The binder covers a broad surface of (R)-mandelonitrile lyase from Pseudomonadota: a face of β-strands rich in aromatic and aliphatic side chains, together with helices and loops near the target's N-terminus. All structures are computed, and every statement about binding comes from a prediction of the interface rather than a measurement.

Target sequence: VFFVCAYIYSYPSFSQKSEVSIVNDNTTTTTSKPTIIGSPKIFTGAVFIDPIFSSQNNREYEMAKVTFLPGSHSNWHSHPGGSTMYITDGLGWTQIEGQPKKILHVGDVVWTPPGVRHWHGATDKNAMTHIVINGLKNNSVVIWNEPVTSQEYLGK

Starting binder sequence: MLPKLSDEEFLIRALEILYELEKEFMKKMAEDGGDVSEEDEEEFQKMLKEIFKEYQEEYKRAKRQ

Backbone model:
């Protein structure tokens, strides 16, 4: 605990990390790409995906904005390179395999380490939107597994 | 300069920075034996949240000026 904080040291400010415009990539906005309807093979309910970027030229991650309508959610899945999501709107649920379901609130930053099985989505009454960044590892950003059952999704 | 970033551009860039920290963390833990305890993950998760919050505050201050 104390060692971890000291080990990472004083992290740089946002302006320090972002000062140099290394990539003037005008295609990083979601408005530059079509919205994708989430496949019923990997999502339950209505899910909309606005890609921000995929792996291209030395980029070893992808990023998207994902909107879940009330009652919608992902299958169980894992990310070989890890995943971080930031909740921008609404109210959601998430569950790591073997742990209780947790609530996702606007402003939450949630890191899912490589290989950890989980699911996420909107609650049954509120929509939820997040931005996600998924790492590429072994030519994959995600390994999709079985659907989440209604009992798992609605359970406590 | 921070004042030229839209809210969306800020979020994208901030999340990219957090992702780099996550990669560095996992690399360091692998070098130290490969196993990451639940306690280490929880502490790192708390640190990511604090860093992101500080980035948001810095961005908000720059936008107000």
């Amino acid at each position: 605990v104390f060692f971890v904080c000291a080990y990472i040291y004083s992290y740089p400010s946002f302006s320090q990390k972002s000062e140099v415009s290394i990539v003037n990539d005008n295609t990083t906005t979601t408005t530059s790409k079509p919205t994708i309807i989430g496949s019923p093979k990997i999502f339950t309910g209505a899910v909309f995906i606005d890609p921000i970027f995929s792996s291209q030229n030395n980029r070893e991650y992808e990023m998207a904005k994902v909107t879940f309508l009330p009652g919608s959610h992902s299958n169980w899945h894992s990310h070989p390179g890890g995943s971080t999501m930031y909740i921008t709107d609404g109210l959601g649920w998430t569950q790591i395999e073997g742990q209780p379901k947790k609530i996702l609130h606007v402003g939450d930053v949630v890191w899912t380490p490589p290989g950890v099985r989980h699911w996420h989505g909107a609650t049954d009454k509120n929509a939820m939107t997040h931005i996600v960044i998924n790492g590429l590892k072994n030519n994959s950003v995600v390994i999709w597994n079985e659907p989440v059952t209604s009992q798992e999704y609605l359970g406590k | 300069m921070l004042p030229k970033l839209s809210d969306e551009e800020f979020l994208i860039r901030a999340l990219e920075i957090l992702y780099e920290l996550e990669k560095e963390f996992m690399k360091k833990m692998a070098e130290d034996g490969g196993d990451v305890s639940e306690e280490d993950e929880e502490e790192f998760q708390k640190m990511l949240k604090e860093i992101f919050k500080e980035y948001q505050e810095e961005y908000k201050r720059a936008k107000r000026q």

The binder is a 65-residue minibinder with two helices. Helix 1 runs across target Y86, I131 and Y61, and both helices meet target W111 and F14. Each candidate is compared with the reference, the best design so far, which is initially the starting sequence.

## Candidate 1: E16->D

The E16->D variant is predicted to lose much of the reference's binding strength. Binder E16, in helix 1, hydrogen-bonds to target Y61 and lies against it. Aspartate keeps the charge but is one methylene shorter, so it may fail to reach Y61. The variant cannot be placed reliably on the target, which leaves this an inference.

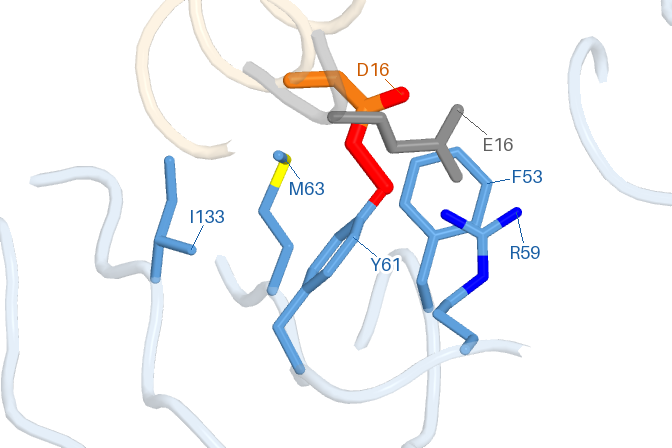
E16->D near target F53, Y61 and M63, with the old side chain gray, the new one orange and target residues blue. In every panel, a dashed line is a polar contact in that particular model; the text counts only contacts that most of the models share.

## Candidate 2: F25->L

With F25->L, predicted binding is far looser than in the reference. Binder F25, in helix 1, rests on target W111, whereas leucine contacts target Y7 and I8 instead. Binder K49 also loses target V109. A phenyl ring appears to suit the broad tryptophan surface better than a branched aliphatic group does.

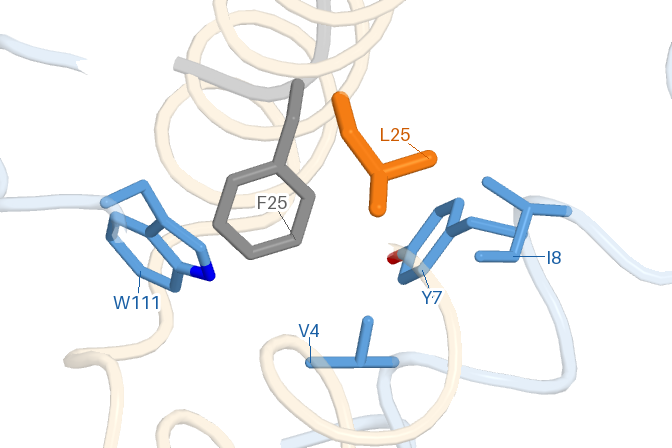
F25->L with target V4, Y7, I8 and W111.

## Candidate 3: Y19->L

The computed effect of Y19->L is to weaken binding greatly. Binder Y19, in helix 1, covers target Y61, I133 and G135, and with leucine no dependable binding arrangement emerges. Glycine has no side chain, and a flat ring probably fills the space above it better than the shorter leucine can.

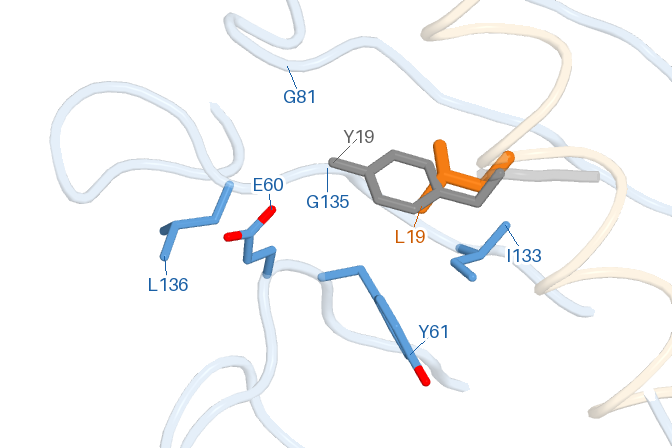
Y19->L with target E60, Y61, I133 and G135.

## Candidate 4: F44->I

In the F44->I variant, the modelled interaction is much weaker. Binder F44, in helix 2, touches target I8 and W111, but isoleucine finds no lasting partner. Binder F25 also moves from target W111 to I8, and binder M26 loses target P114. The ring at position 44 may help organize the neighboring side chains around the tryptophan.

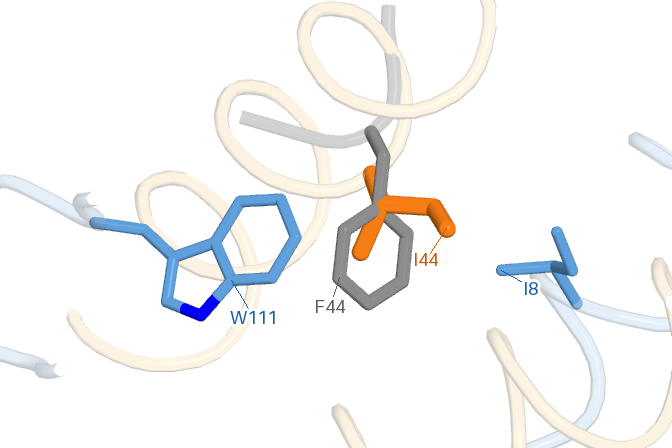
F44->I with target I8 and W111.

## Candidate 5: E16->P

The interaction made by the E16->P variant loses a great deal of predicted strength. Proline cannot reproduce the glutamate's hydrogen bond to target Y61, and the binder's placement becomes uncertain. Lacking a backbone amide hydrogen, proline may also distort helix 1.

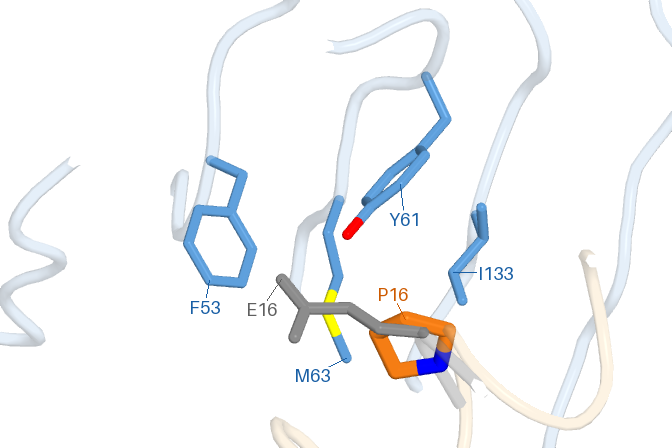
E16->P with target F53, Y61, M63 and I133.

## Candidate 6: L2->Y and L11->H

Together, L2->Y and L11->H are expected to bind far more loosely than the reference. Binder L2, in the opening loop, contacts target F14 and S15, while binder L11, in helix 1, lies on target Y86 and I131. A polar histidine may suit that hydrophobic patch poorly, but the modelled complex is unreliable and neither replacement is tested alone.

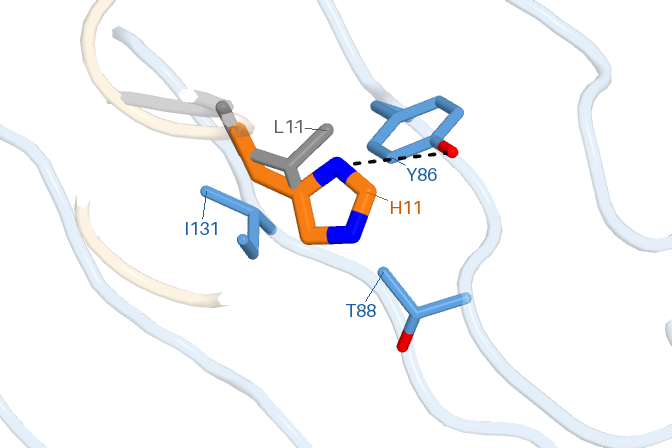
L11->H with target Y86, T88 and I131.

## Candidate 7: E22->P

What E22->P does to predicted binding is weaken it sharply. Binder E22, in helix 1, hydrogen-bonds to target T84 and leans on target W111. The variant has no well-defined position on the target, plausibly because proline both removes the hydrogen-bonding group and strains the helix.

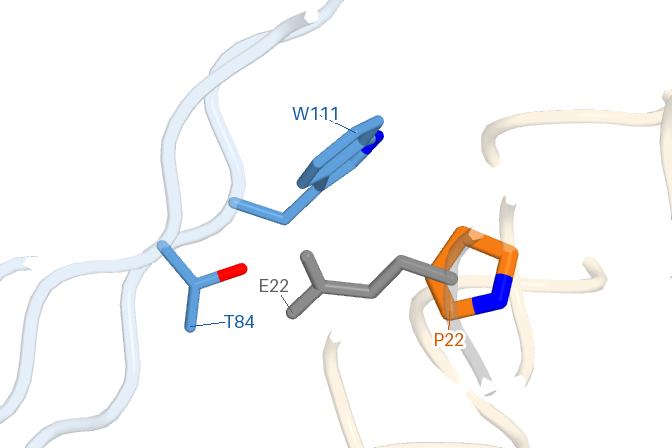
E22->P with target T84 and W111.

## Candidate 8: M47->F

In the M47->F variant, the predicted interaction is strengthened. Binder M47, in helix 2, contacts target C5 and I8. Phenylalanine keeps I8 and exchanges C5 for target V4 and Y7, while binder E8 gains contact with target T29. The broad, rigid ring probably covers this hydrophobic N-terminal stretch better than methionine. M47->F is carried forward in the new reference.

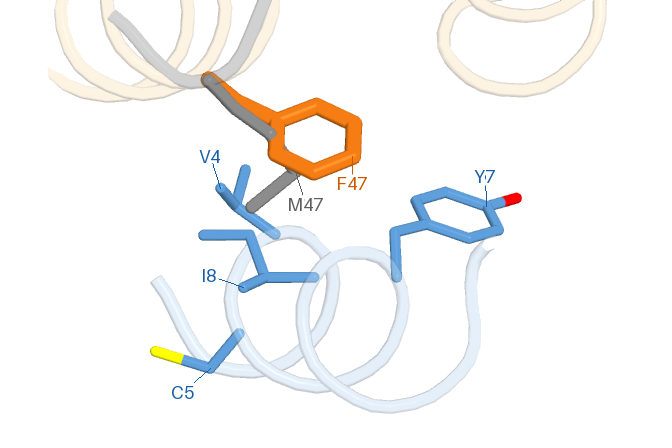
M47->F with target V4, C5, Y7 and I8.

## Candidate 9: F44->H

The F44->H variant falls far below the new reference in computed binding strength. Binder F44 now rests on target V4 and W111, and histidine holds neither. Contacts along helix 1 also rearrange, with binder I12 losing target F53 and binder L15 losing target M63. A smaller, polar ring seems a poor substitute for phenylalanine here.

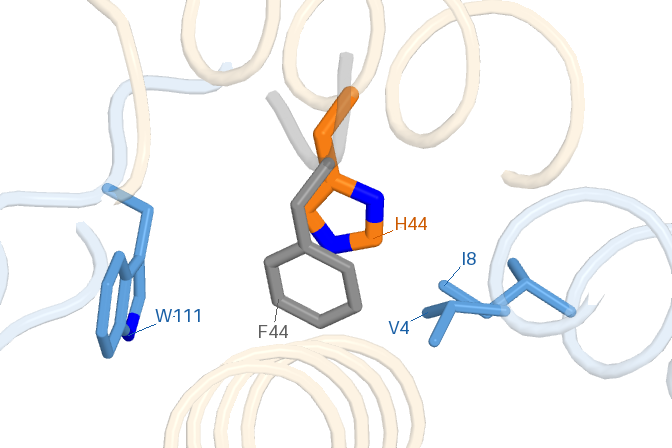
F44->H with target V4, I8 and W111.

## Candidate 10: E22->Q

With E22->Q, the complex is predicted to be much looser. Glutamine retains both the hydrogen bond to target T84 and the contact with target W111, so the local contacts do not explain the result. The missing negative charge may matter, as may the separation of binder I12 from target F53 and of binder L15 from target M63.

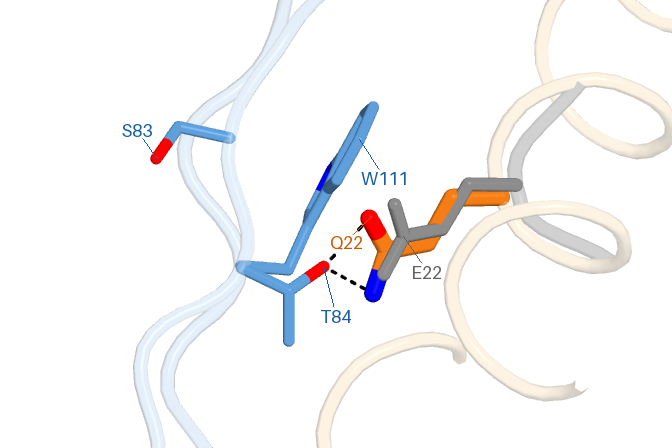
E22->Q with target S83, T84 and W111.

## Candidate 11: I17->V and L48->A

The joint effect of I17->V and L48->A is to weaken modelled binding substantially. In helix 1, binder I17 touches target Y11, F14 and K17, of which valine keeps only K17. In helix 2, binder L48 reaches target W111, which alanine does not. Both replacements remove hydrophobic contact, and their shares of the loss cannot be separated.

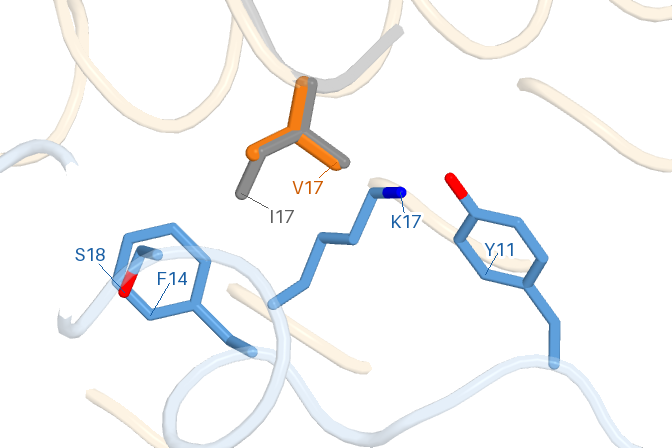
I17->V with target Y11, F14, K17 and S18.

## Candidate 12: K28->F and Q56->L

In the variant with K28->F and Q56->L, the computed interaction is greatly weakened. Binder K28, in helix 1, has no consistent partner, and phenylalanine gains target V4. In helix 2, however, leucine at 56 only grazes target Y86, to which glutamine hydrogen-bonds. Binder L2 and L5 also leave target F14. These losses apparently outweigh the new contact, though either replacement could be responsible.

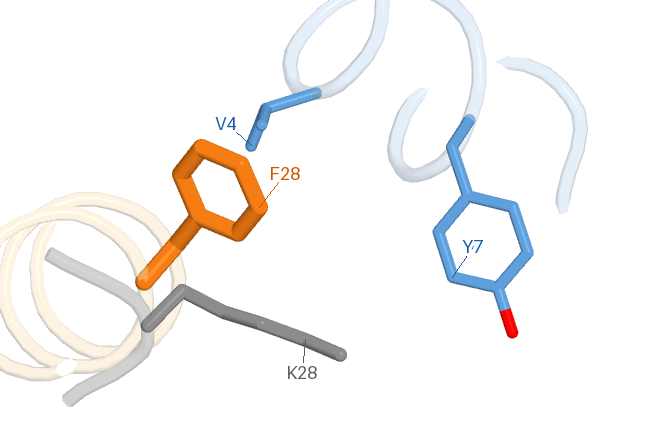
K28->F with target V4 and Y7.

## Candidate 13: L15->I and E58->L

The variant carrying L15->I and E58->L loses much of the reference's predicted strength. Binder L15, in helix 1, sits among target M63, Y86 and I131. Binder E58, in helix 2, hydrogen-bonds to the backbone of target F14 and S15 and to the S15 side chain. A leucine side chain cannot form those bonds, and β-branched isoleucine may fit poorly at 15. With no trustworthy structure for the pair, the cause remains open.

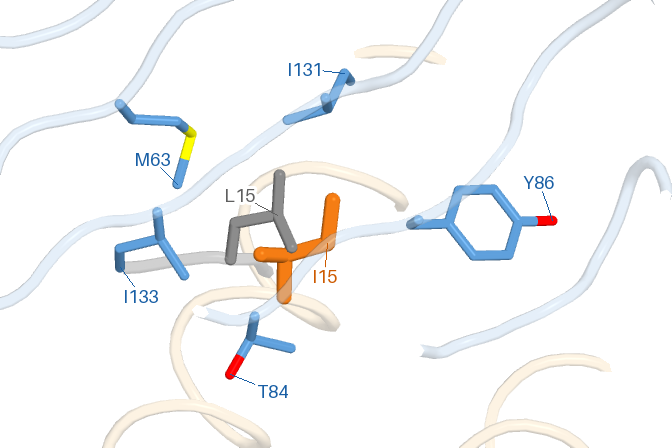
L15->I with target M63, Y86, I131 and I133.

## Candidate 14: Y19->F and L21->Y

With Y19->F and L21->Y, both in helix 1, predicted binding is tighter than in the reference. Phenylalanine at 19 gives up the tyrosine's hydrogen bond to the backbone of target E60, but lies against that residue and still covers target Y61, I133 and G135. Binder L21 rests on target Y11, whereas tyrosine only brushes target Y11 and P12.

Elsewhere, binder I17, E41 and E54 gain target S18, W111 and Y11, respectively, while some other contacts lapse. Set beside Y19->L, the result suggests that the ring at 19 matters more than its hydroxyl, although neither replacement can be credited alone. Both join M47->F in the new reference.

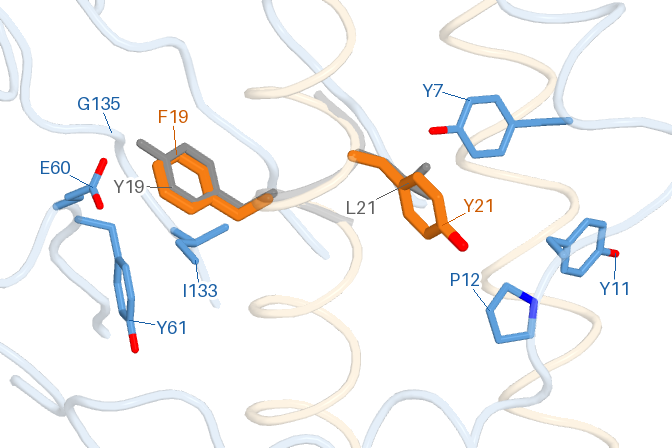
Y19->F and L21->Y with target Y11, P12, E60, Y61, I133 and G135.

## Candidate 15: F44->H

Applied to the updated reference, F44->H weakens predicted binding severely. Histidine again fails to keep the phenylalanine's contact with target W111. The binder shifts on the target, and binder F25 loses W111 while binder E22 loses its hydrogen bond to target T84. This supports the inference that F44 steadies its neighbors.

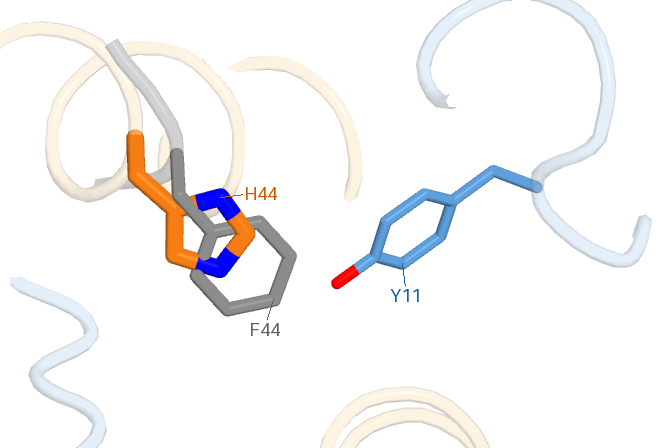
F44->H with target Y11, the old binder laid onto the new pose.

## Candidate 16: E22->S

In the E22->S variant, the modelled interaction is far weaker. Serine still touches target W111 but makes no hydrogen bond to target T84, probably because it is too short. The binder moves, breaking the salt bridge between binder K23 and target E60 and drawing binder F25 off W111. Taken with E22->Q, this suggests that both length and charge count.

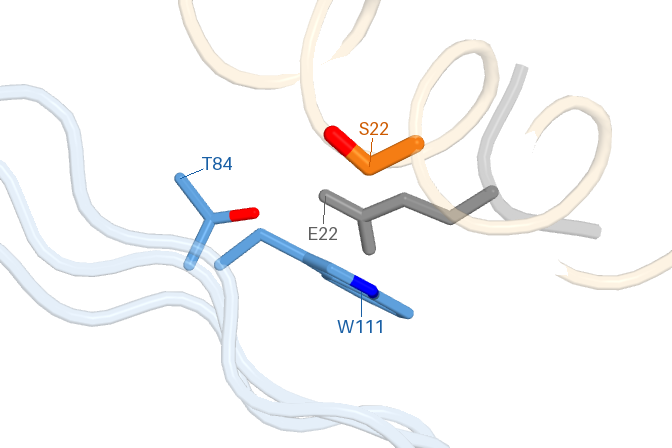
E22->S with target T84 and W111.

## Candidate 17: F25->L

The F25->L variant is computed to lose considerable strength against the current reference. Binder F25 still lies on target W111 in that reference, and with leucine the binder cannot be positioned with confidence. The apparent preference for a ring at 25 thus persists after the changes at 19, 21 and 47.

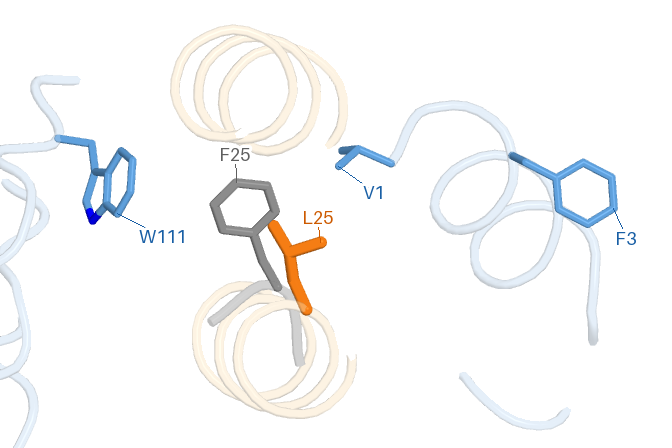
F25->L with target V1, F3 and W111.

## Candidate 18: E22->A and Q56->R

Combining E22->A with Q56->R is expected to give much looser binding. Alanine cannot hydrogen-bond to target T84, and arginine puts a longer, charged side chain where glutamine bonds to target Y86. The resulting complex is too uncertain to interpret. Earlier replacements at 22 suggest that alanine could account for the loss, so arginine's own effect is unknown.

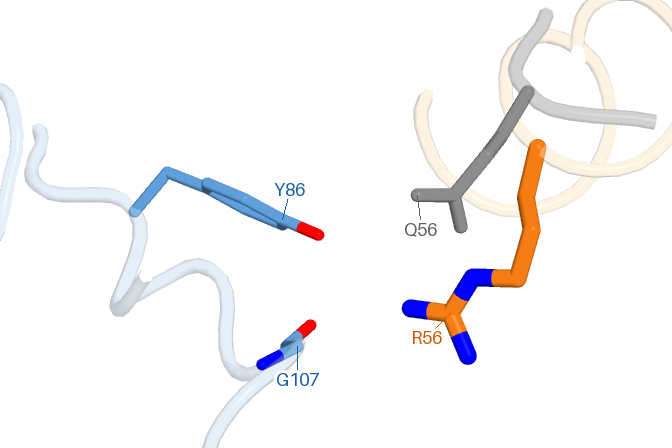
Q56->R with target Y86 and G107, the variant laid onto the earlier design's pose.

## Candidate 19: I12->T and E54->L

The predicted effect of I12->T with E54->L is to weaken binding greatly. Binder I12, in helix 1, nestles against target I52, F53 and M63, and binder E54, in helix 2, contacts target Y11. Threonine's hydroxyl may be unwelcome in the hydrophobic patch, but the variant lacks a credible bound structure and the two effects are not isolated.

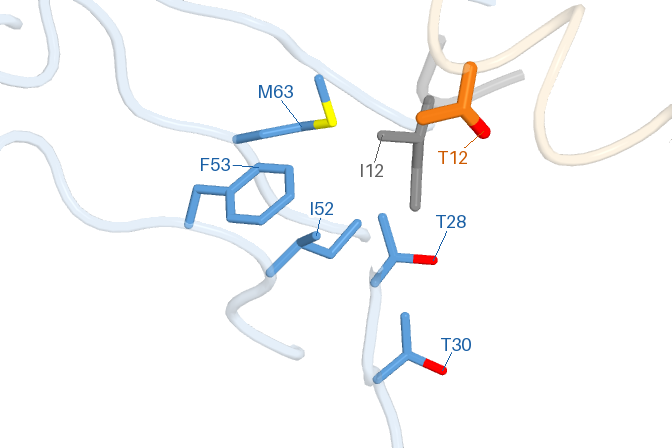
I12->T with target I52, F53 and M63, the variant laid onto the earlier design's pose.

## The resulting design and the target's preferences

The best design overall is candidate 14, which carries Y19->F, L21->Y and M47->F. Its interface is modelled with confidence, and it is predicted to bind more strongly than the starting design.

Final binder sequence: MLPKLSDEEFLIRALEILFEYEKEFMKKMAEDGGDVSEEDEEEFQKFLKEIFKEYQEEYKRAKRQ

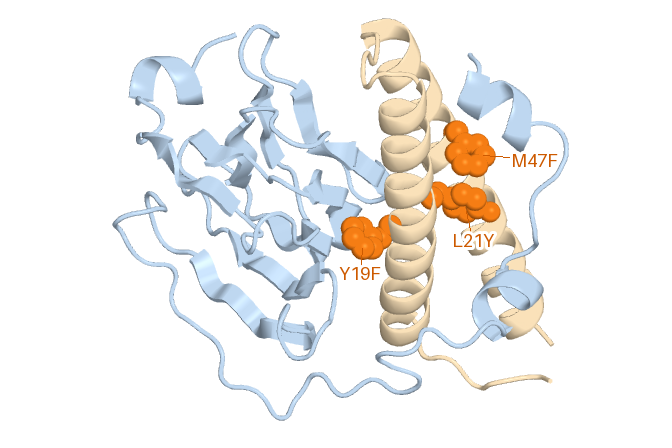
The final complex, with the target pale blue, the binder pale orange and the side chains that differ from the start as orange spheres.

The predictions favor a binder that surrounds target W111 with large hydrophobic side chains, particularly phenylalanine at binder positions 25 and 44, accompanied by M26 and L48. They also favor an aromatic ring at 19, over target Y61, I133 and G135. Phenylalanine is preferred to methionine at 47, although its contacts with the target's N-terminal stretch do not persist in the final model.

Among polar residues, glutamate is favored at binder positions 16 and 22, where it reaches target Y61 and T84, respectively. Binder L11, I12, L15 and I17 supply further hydrophobic contact, while binder Q56 hydrogen-bonds to target Y86 and binder E58 to target F14 and S15. The case for keeping these six, and L48, is less firm because they are only replaced in pairs.

The predictions disfavor proline within helix 1, shorter side chains at 16 and 22, a neutral amide at 22, leucine at 19 or 25, and isoleucine or histidine at 44. On this surface, even chemically conservative replacements can carry a large predicted cost.